Biochemist: The target is an ABC transporter ATP-binding protein from Alphaproteobacteria: MISGRKPHHIARAGLGFVPEDRQIFPEHTVEDNLVIGRKKGPEGQDEWPIKRIYEVFPLLEPLRHRIAGRLSGGEQQMLAIARTLMGNPALLLLDEPSEGLAPIIVQRIGELLRQLRQLGSTVLIAEQNMHFCLGLASHATVIDKGQIVYAAGIDELKANEAIRRRYLAL

The starting design is a 70-residue minibinder: NFSERKLVFQMFNSPPQFVKTAAKVIEEVLEELEEDAEDEEDEDDRRYREMIEMLKLVLAELQKLLEEQQ

A model of the two together, with the target as the first chain:
């Protein structure tokens, strides 16, 4: 169909990309979506069998036979992250993972991301409103109109009120 | 969207290893995508174009961090 399909090339390079619109397969079950994402990592890693996915995402196990299109937005977001982890990425990239979600769901995603950090995952998060990421990240790069306008460790960013006010809407 | 305003990335307790891993993966991704840059049949090209632009900027920052650690 499409030569050089970008999702396949990206996944083979070791990037696990979770887009803003999630792109789950809505006509398939939760478990089908997870299995579709399964592959070994770029150096043969196989650290995310479905059993471990259900241990890290306990919300998903009782839903495993449910059609993914019937999930809430927060459940779909968890599924998208979990499916991407089954590909054993060397780098996980989340595109605005909090967009369109209720605050309690955003908090649960933050807790999940902390757990992934503790398990050794390498994570990048792209966000426009950074309140969510200030409690998670170790370093931030602020990009505005295609340009790096600021980059610093998170503690330095927190202390820089002018940058936060100008670019981060805080 | 990646290109509009903000990027935050996460570093773990081993910043040199995190930076090395992330830079290596991003370099590989950019190489793969640039080889396919003329594949106009990819109708999601705005999303990937924005991601590529963001990854180039992130890579530049990661390389700077590697220099500071060495």
């Amino acid at each position: 169909m499409i030569s050089g399909r970008k999702p396949h090339h990206i996944a083979r390079a070791g990037l696990g990309f979770v887009p803003e619109d999630r792109q789950i397969f809505p006509e398939h079950t939760v478990e089908d979506n997870l299995v579709i994402g399964r592959k070994k990592g770029p150096e043969g890693q196989d650290e995310w069998p479905i059993k471990r996915i259900y241990e890290v995402f306990p919300l998903l196990e009782p839903l495993r036979h449910r059609i993914a299109g019937r999930l809430s937005g927060g459940e779909q977001q968890m599924l998208a992250i979990a499916r991407t982890l089954m590909g054993n990425p060397a780098l996980l990239l989340l595109d605005e993972p909090s967009e369109g979600l209720a605050p309690i769901i955003v908090q649960r995603i933050g807790e999940l991301l902390r757990q992934l950090r503790q398990l050794g995952s390498t994570v990048l998060i792209a966000e426009q409103n950074m309140h969510f990421c200030l409690g998670l990240a170790s370093h931030a790069t602020v990009i505005d109109k295609g340009q790096i306008v600021y980059a610093a460790g998170i503690d330095e960013l927190k202390a820089n009120e002018a940058i936060r006010r100008r670019y981060l809407a805080l | 969207n990646f290109s509009e305003r903000k990027l935050v990335f996460q570093m773990f307790n081993s910043p040199p290893q995190f930076v090395k891993t992330a830079a290596k993966v991003i370099e590989e991704v950019l190489e793969e995508l640039e080889e396919d840059a003329e594949d106009e049949e990819d109708e999601d090209d705005r999303r990937y174009r924005e991601m590529i632009e963001m990854l180039k900027l992130v890579l530049a920052e990661l390389q700077k961090l590697l220099e500071e650690q060495q």

Where do they meet?

Structural biologist: The binder's strand lies beside target T141 and I143, while its two helices cover a largely nonpolar surface including target I10, L15, L91 and L93. None of these binders has been made or assayed, so all structures and outcomes are computed.

Biochemist: Would F9S, T21V and E28W together be a gain or a loss?

Structural biologist: A predicted loss. Binder position 9 gives up its ring's packing on target L124 and T141, although serine pairs with the I125 backbone and touches C133. Binder V21 loses target A90, while W28 settles against target A13. No swap can be blamed individually.

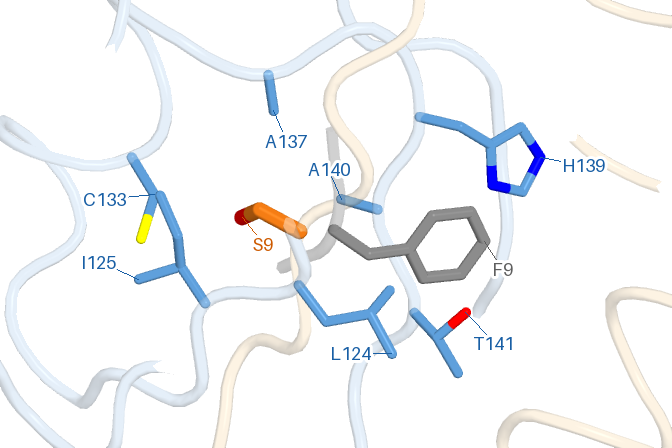
F9S near target L124, I125, C133 and T141, with the old side chain gray, the new one orange and the target's residues blue. In every panel, a dashed line is a polar contact in that particular model; the text follows the consensus of the predictions, so the two can differ.

Biochemist: Would M51K strengthen the grip?

Structural biologist: No, predicted binding stays roughly where it was. In the binder's second helix, methionine rests on target I10, F17 and L93. Lysine instead forms a salt bridge with target D95, and the pose shifts. The new contacts may offset the lost packing.

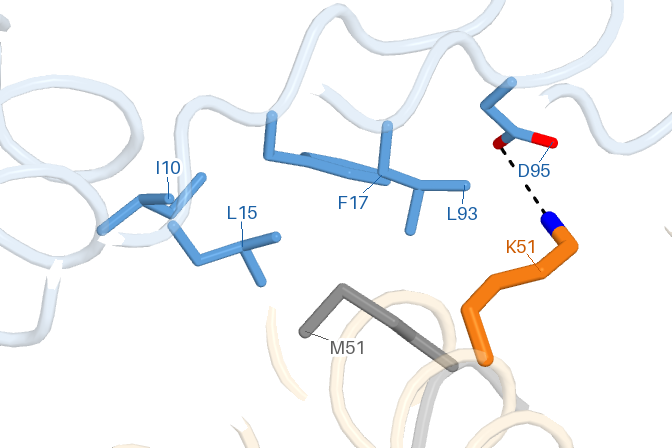
M51K with target I10, F17, L93 and D95.

Biochemist: What is the expected outcome of F2W relative to the reference, our best design so far?

Structural biologist: Likely comparable. This binder loop residue goes from no stable contact to lying against target I143 and G146, but binder E61 loses target H139.

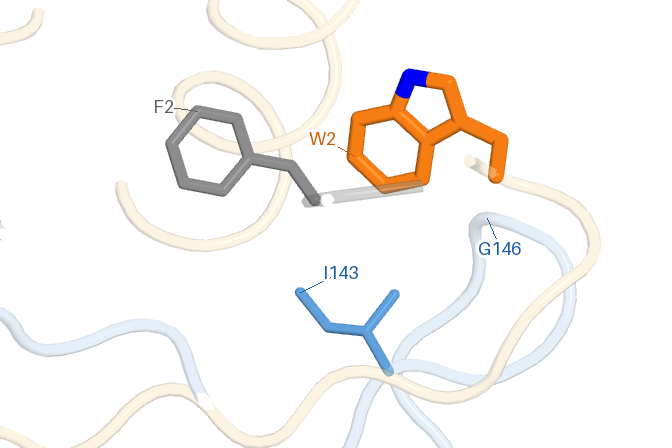
F2W near target I143 and G146, with the old binder overlaid on the new pose.

Biochemist: Would a variant with K6M, I26L and M54F outcompete the reference?

Structural biologist: No, it is predicted to lose. Binder M6 touches target E127 and Q128 but lacks the lysine's backbone hydrogen bond to I143. Binder L26 keeps target L91, and F54 extends from target L93 to A126 and I143. Weaker strand pairing may matter, as may a lost salt bridge between binder R47 and target D21.

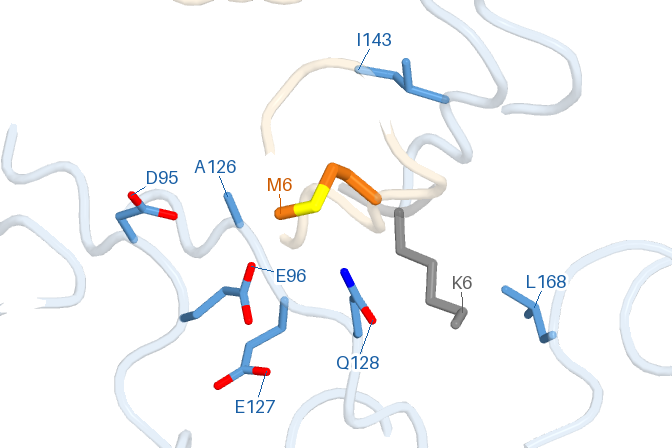
K6M with target E127, Q128 and I143.

Biochemist: What does E4M do to binding?

Structural biologist: It leaves predicted binding essentially unchanged. The binder loop loses a hydrogen bond to target Q128, and methionine only grazes D144 and K145. That bond seems dispensable.

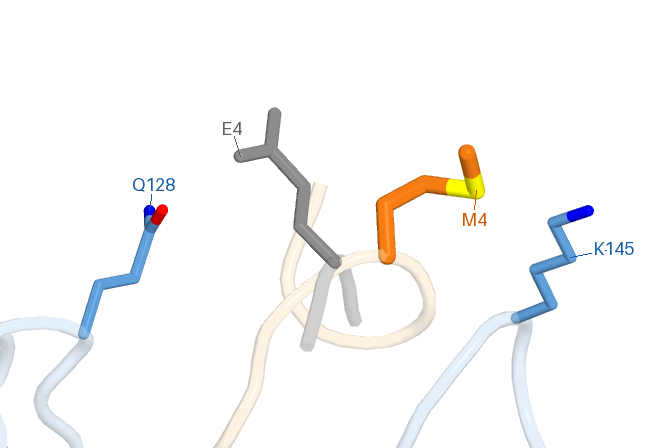
E4M with target Q128 and K145.

Biochemist: Where does Q10D land relative to the reference?

Structural biologist: On par, by prediction. This binder strand residue trades packing on target A137 for backbone hydrogen bonds with S138 and H139, which need no particular side chain.

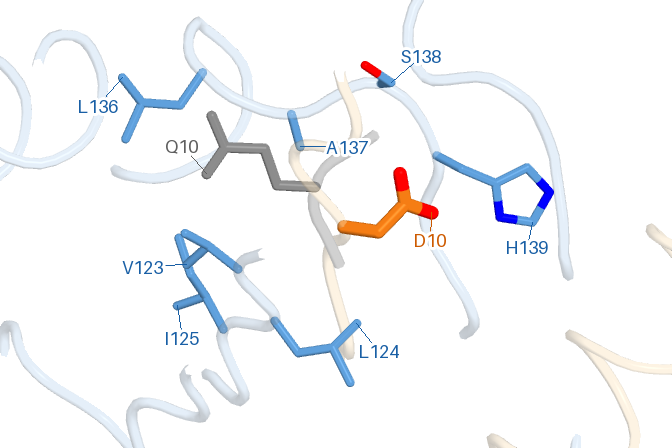
Q10D with target A137, S138 and H139.

Biochemist: Is F12K a gain or a loss?

Structural biologist: A computed loss. Just beyond the binder's strand, phenylalanine lies against target R117 and V123, whereas lysine reaches only G120. A flexible, positive side chain may be a poor neighbor for that arginine.

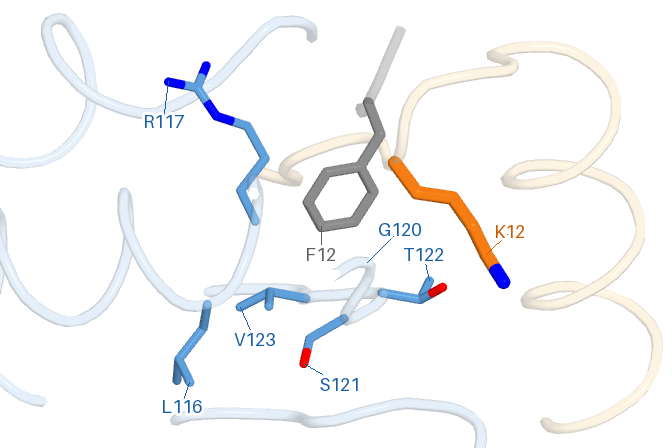
F12K with target R117, G120 and V123.

Biochemist: Would F9L, E28W and L57F tighten the grip?

Structural biologist: No, the predicted grip is far weaker. Binder L9 moves from target L124 toward A126 and I143, W28 meets target A13, and F57 adds target G146 to its contacts with I143 and I148. The contacts don't explain so large a drop. As in the first trial, the ring at binder position 9 goes and W28 arrives, so either is suspect.

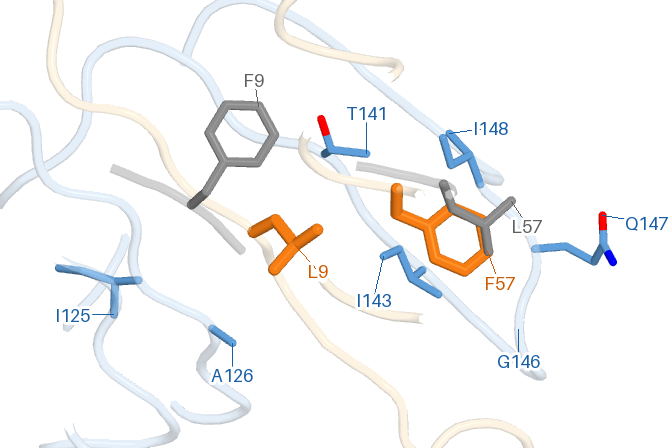
F9L and L57F near target A126, I143, G146 and I148, with the old binder overlaid on the new pose.

Biochemist: What should we expect from K6T, F18H and V25I?

Structural biologist: Likely impaired binding. Binder T6 hydrogen-bonds to target D144 and touches Y167, but loses the backbone bond to I143. In the first helix, binder H18 only brushes target T122, where phenylalanine was packed, and I25 exchanges target G14 and L91 for A90. Both strand and helix may sit less well.

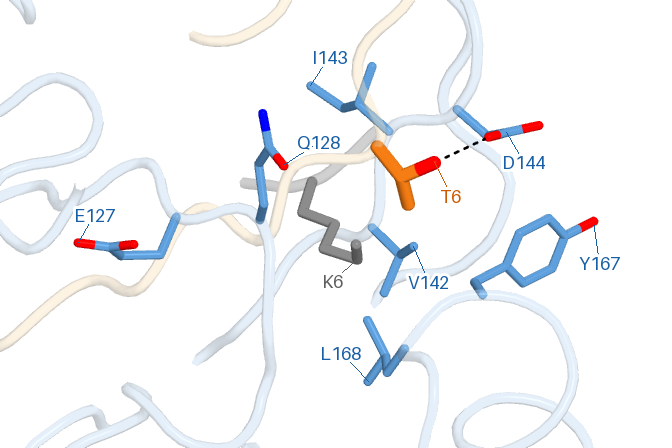
K6T with target I143, D144 and Y167.

Biochemist: Would E41F outcompete the reference?

Structural biologist: Plausibly not; the predictions are evenly matched. Between the binder's helices, glutamate has no lasting contact, and phenylalanine finds target K6. That contact is perhaps too peripheral to matter.

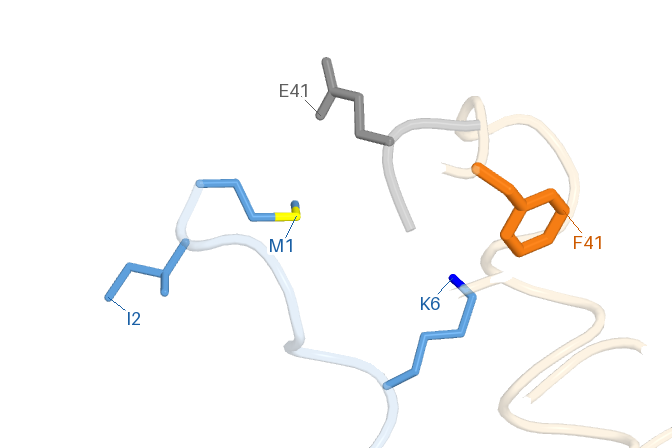
E41F with target M1, I2 and K6.

Biochemist: How does F9Y affect binding?

Structural biologist: Predicted binding is about the same. Binder Y9 leaves target L124 and T141, pairs with the I125 backbone and nestles among residues including M130, C133, A137, A140 and I154. This mostly nonpolar pocket appears to accept the ring without rewarding it.

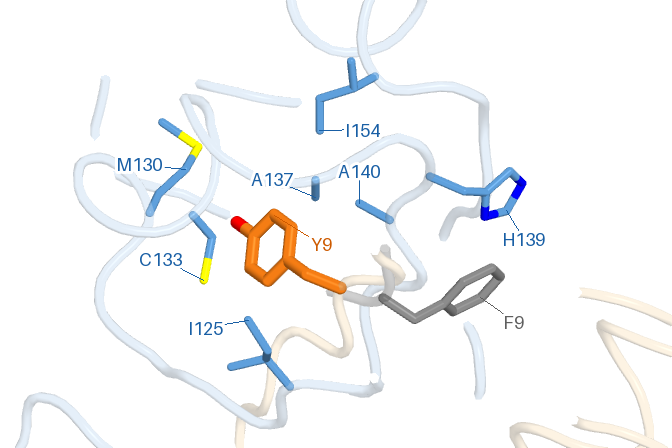
F9Y with target I125, M130, C133, A140 and I154.

Biochemist: Where does F9Y land when joined by F12R and V29I?

Structural biologist: Below the reference, in the prediction. Binder Y9 occupies much the same pocket. Binder R12 abandons target R117 and V123 for S138 and H139, while I29 leaves target I10 for A13, G14 and L91, keeping L15. Since F9Y alone is neutral, suspicion falls on its companions, and arginine echoes the lysine result.

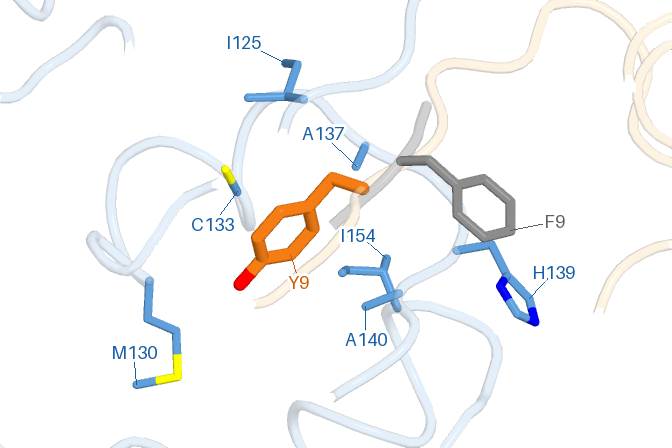
F9Y, in the triple variant, with target I125, C133, A140 and I154.

Biochemist: Would F12H be a gain or a loss?

Structural biologist: A predicted gain, and it becomes the reference. Binder H12 gives up the phenylalanine's packing and only skims target R117, T122, S138 and H139, so its own contacts don't explain this. Elsewhere, binder F2 gains a backbone bond with target G146, Q10 one with target S138, and V8 meets target L124. A compact, mostly uncharged ring may let the strand settle better than the other residues tried here.

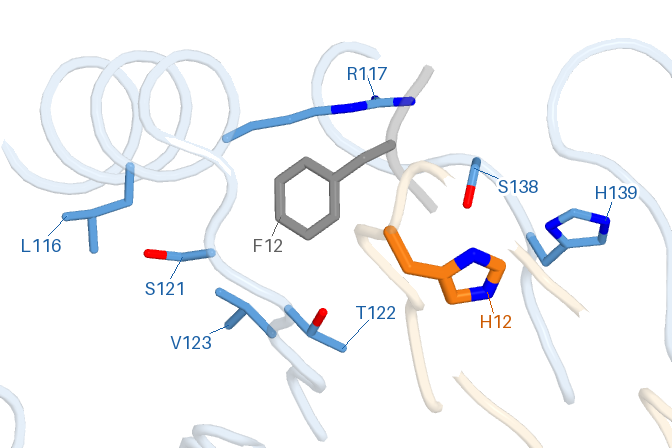
F12H with target R117, T122, S138 and H139.

Biochemist: Would K6Q, V29W and D45Q strengthen that design's hold?

Structural biologist: No, they are predicted to weaken it. In this reference, binder K6 forms salt bridges with target D95 and E96; glutamine keeps only the backbone bond to I143. Binder Q45 loses the aspartate's salt bridge to target R12, and W29 shifts from target R12 toward F17 and L93. The lost charge pairs are a plausible cause, though nothing isolates them.

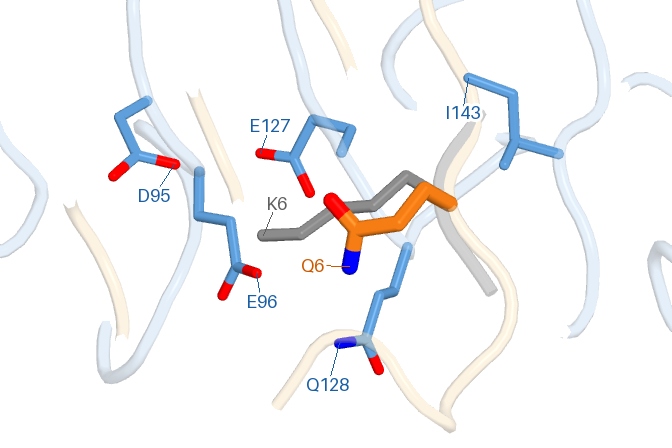
K6Q with target D95, E96 and I143.

Biochemist: What is the expected outcome of L65N?

Structural biologist: Likely impaired relative to the reference. Late in the binder's second helix, leucine lightly touches target H139, A151 and A152, and asparagine retains only a faint contact with H139. That small change explains little, though asparagine is also a poorer helix former.

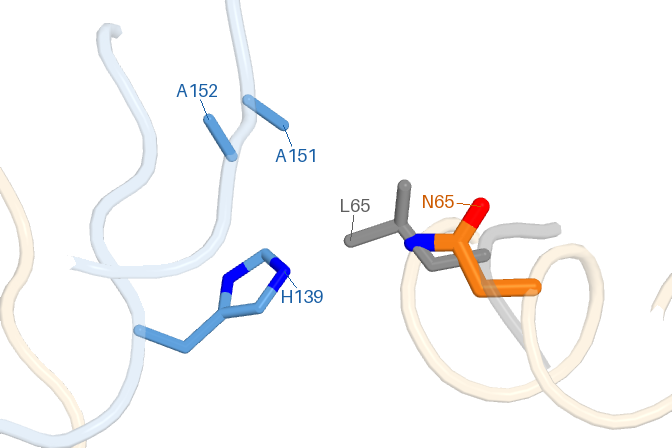
L65N with target H139, A151 and A152.

Biochemist: Would a variant with L7I, F9W and E32I outcompete the reference?

Structural biologist: Yes, it is predicted to, and all three swaps are kept. Binder W9 retains the phenylalanine's packing on target C133, A137, A140 and I154, extends it to I125, L134 and L168, and hydrogen-bonds to the E127 backbone. Binder I7 packs less widely but keeps target L168 and its backbone pairing with E127. Binder I32 trades a salt bridge with target R12 for contact with H9. Tryptophan's larger ring and NH donor offer an attractive explanation, but the credit belongs to the set.

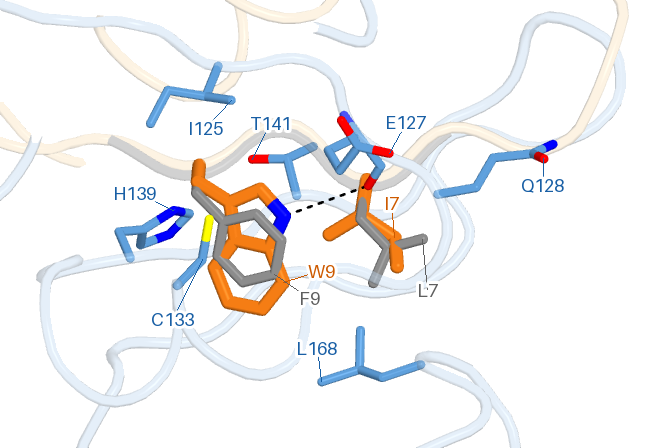
F9W and L7I with target I125, E127, C133 and L168.

Biochemist: Which design is best overall?

Structural biologist: The one carrying L7I, F9W, F12H and E32I, predicted to bind far better than the start, with a confidently modelled interface: NFSERKIVWQMHNSPPQFVKTAAKVIEEVLEILEEDAEDEEDEDDRRYREMIEMLKLVLAELQKLLEEQQ

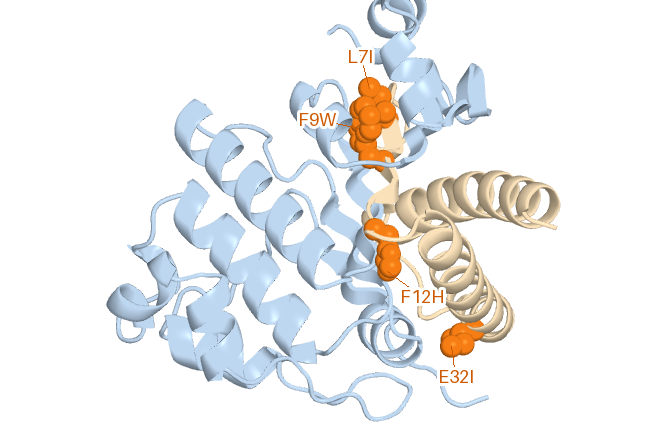
The final complex, with the target pale blue, the binder pale orange and side chains differing from the start as orange spheres.

Biochemist: So what does this target want from a binder?

Structural biologist: The predictions favor a strand, binder positions 6 to 11, whose backbone pairs with target V123 to E127 on one side and S138 to I143 on the other. They favor a large aromatic at binder position 9, in the pocket around target C133 and I154, and histidine at 12. The best model also has binder K6 beside target D95 and E96, and binder M11 against target L113 and L116.

On the helices, it keeps nonpolar side chains at binder positions 18, 25, 29, 51 and 54, covering target L15, F17, L91, L93 and L124, although lysine is tolerated at 51.

The predictions argue against lysine at binder position 12 and asparagine at 65. Arginine at 12, serine or leucine at 9, and replacing binder K6 also look unfavorable, but appear only in combinations. Extra aromatic bulk at binder loop positions 2 and 41 brings no predicted benefit.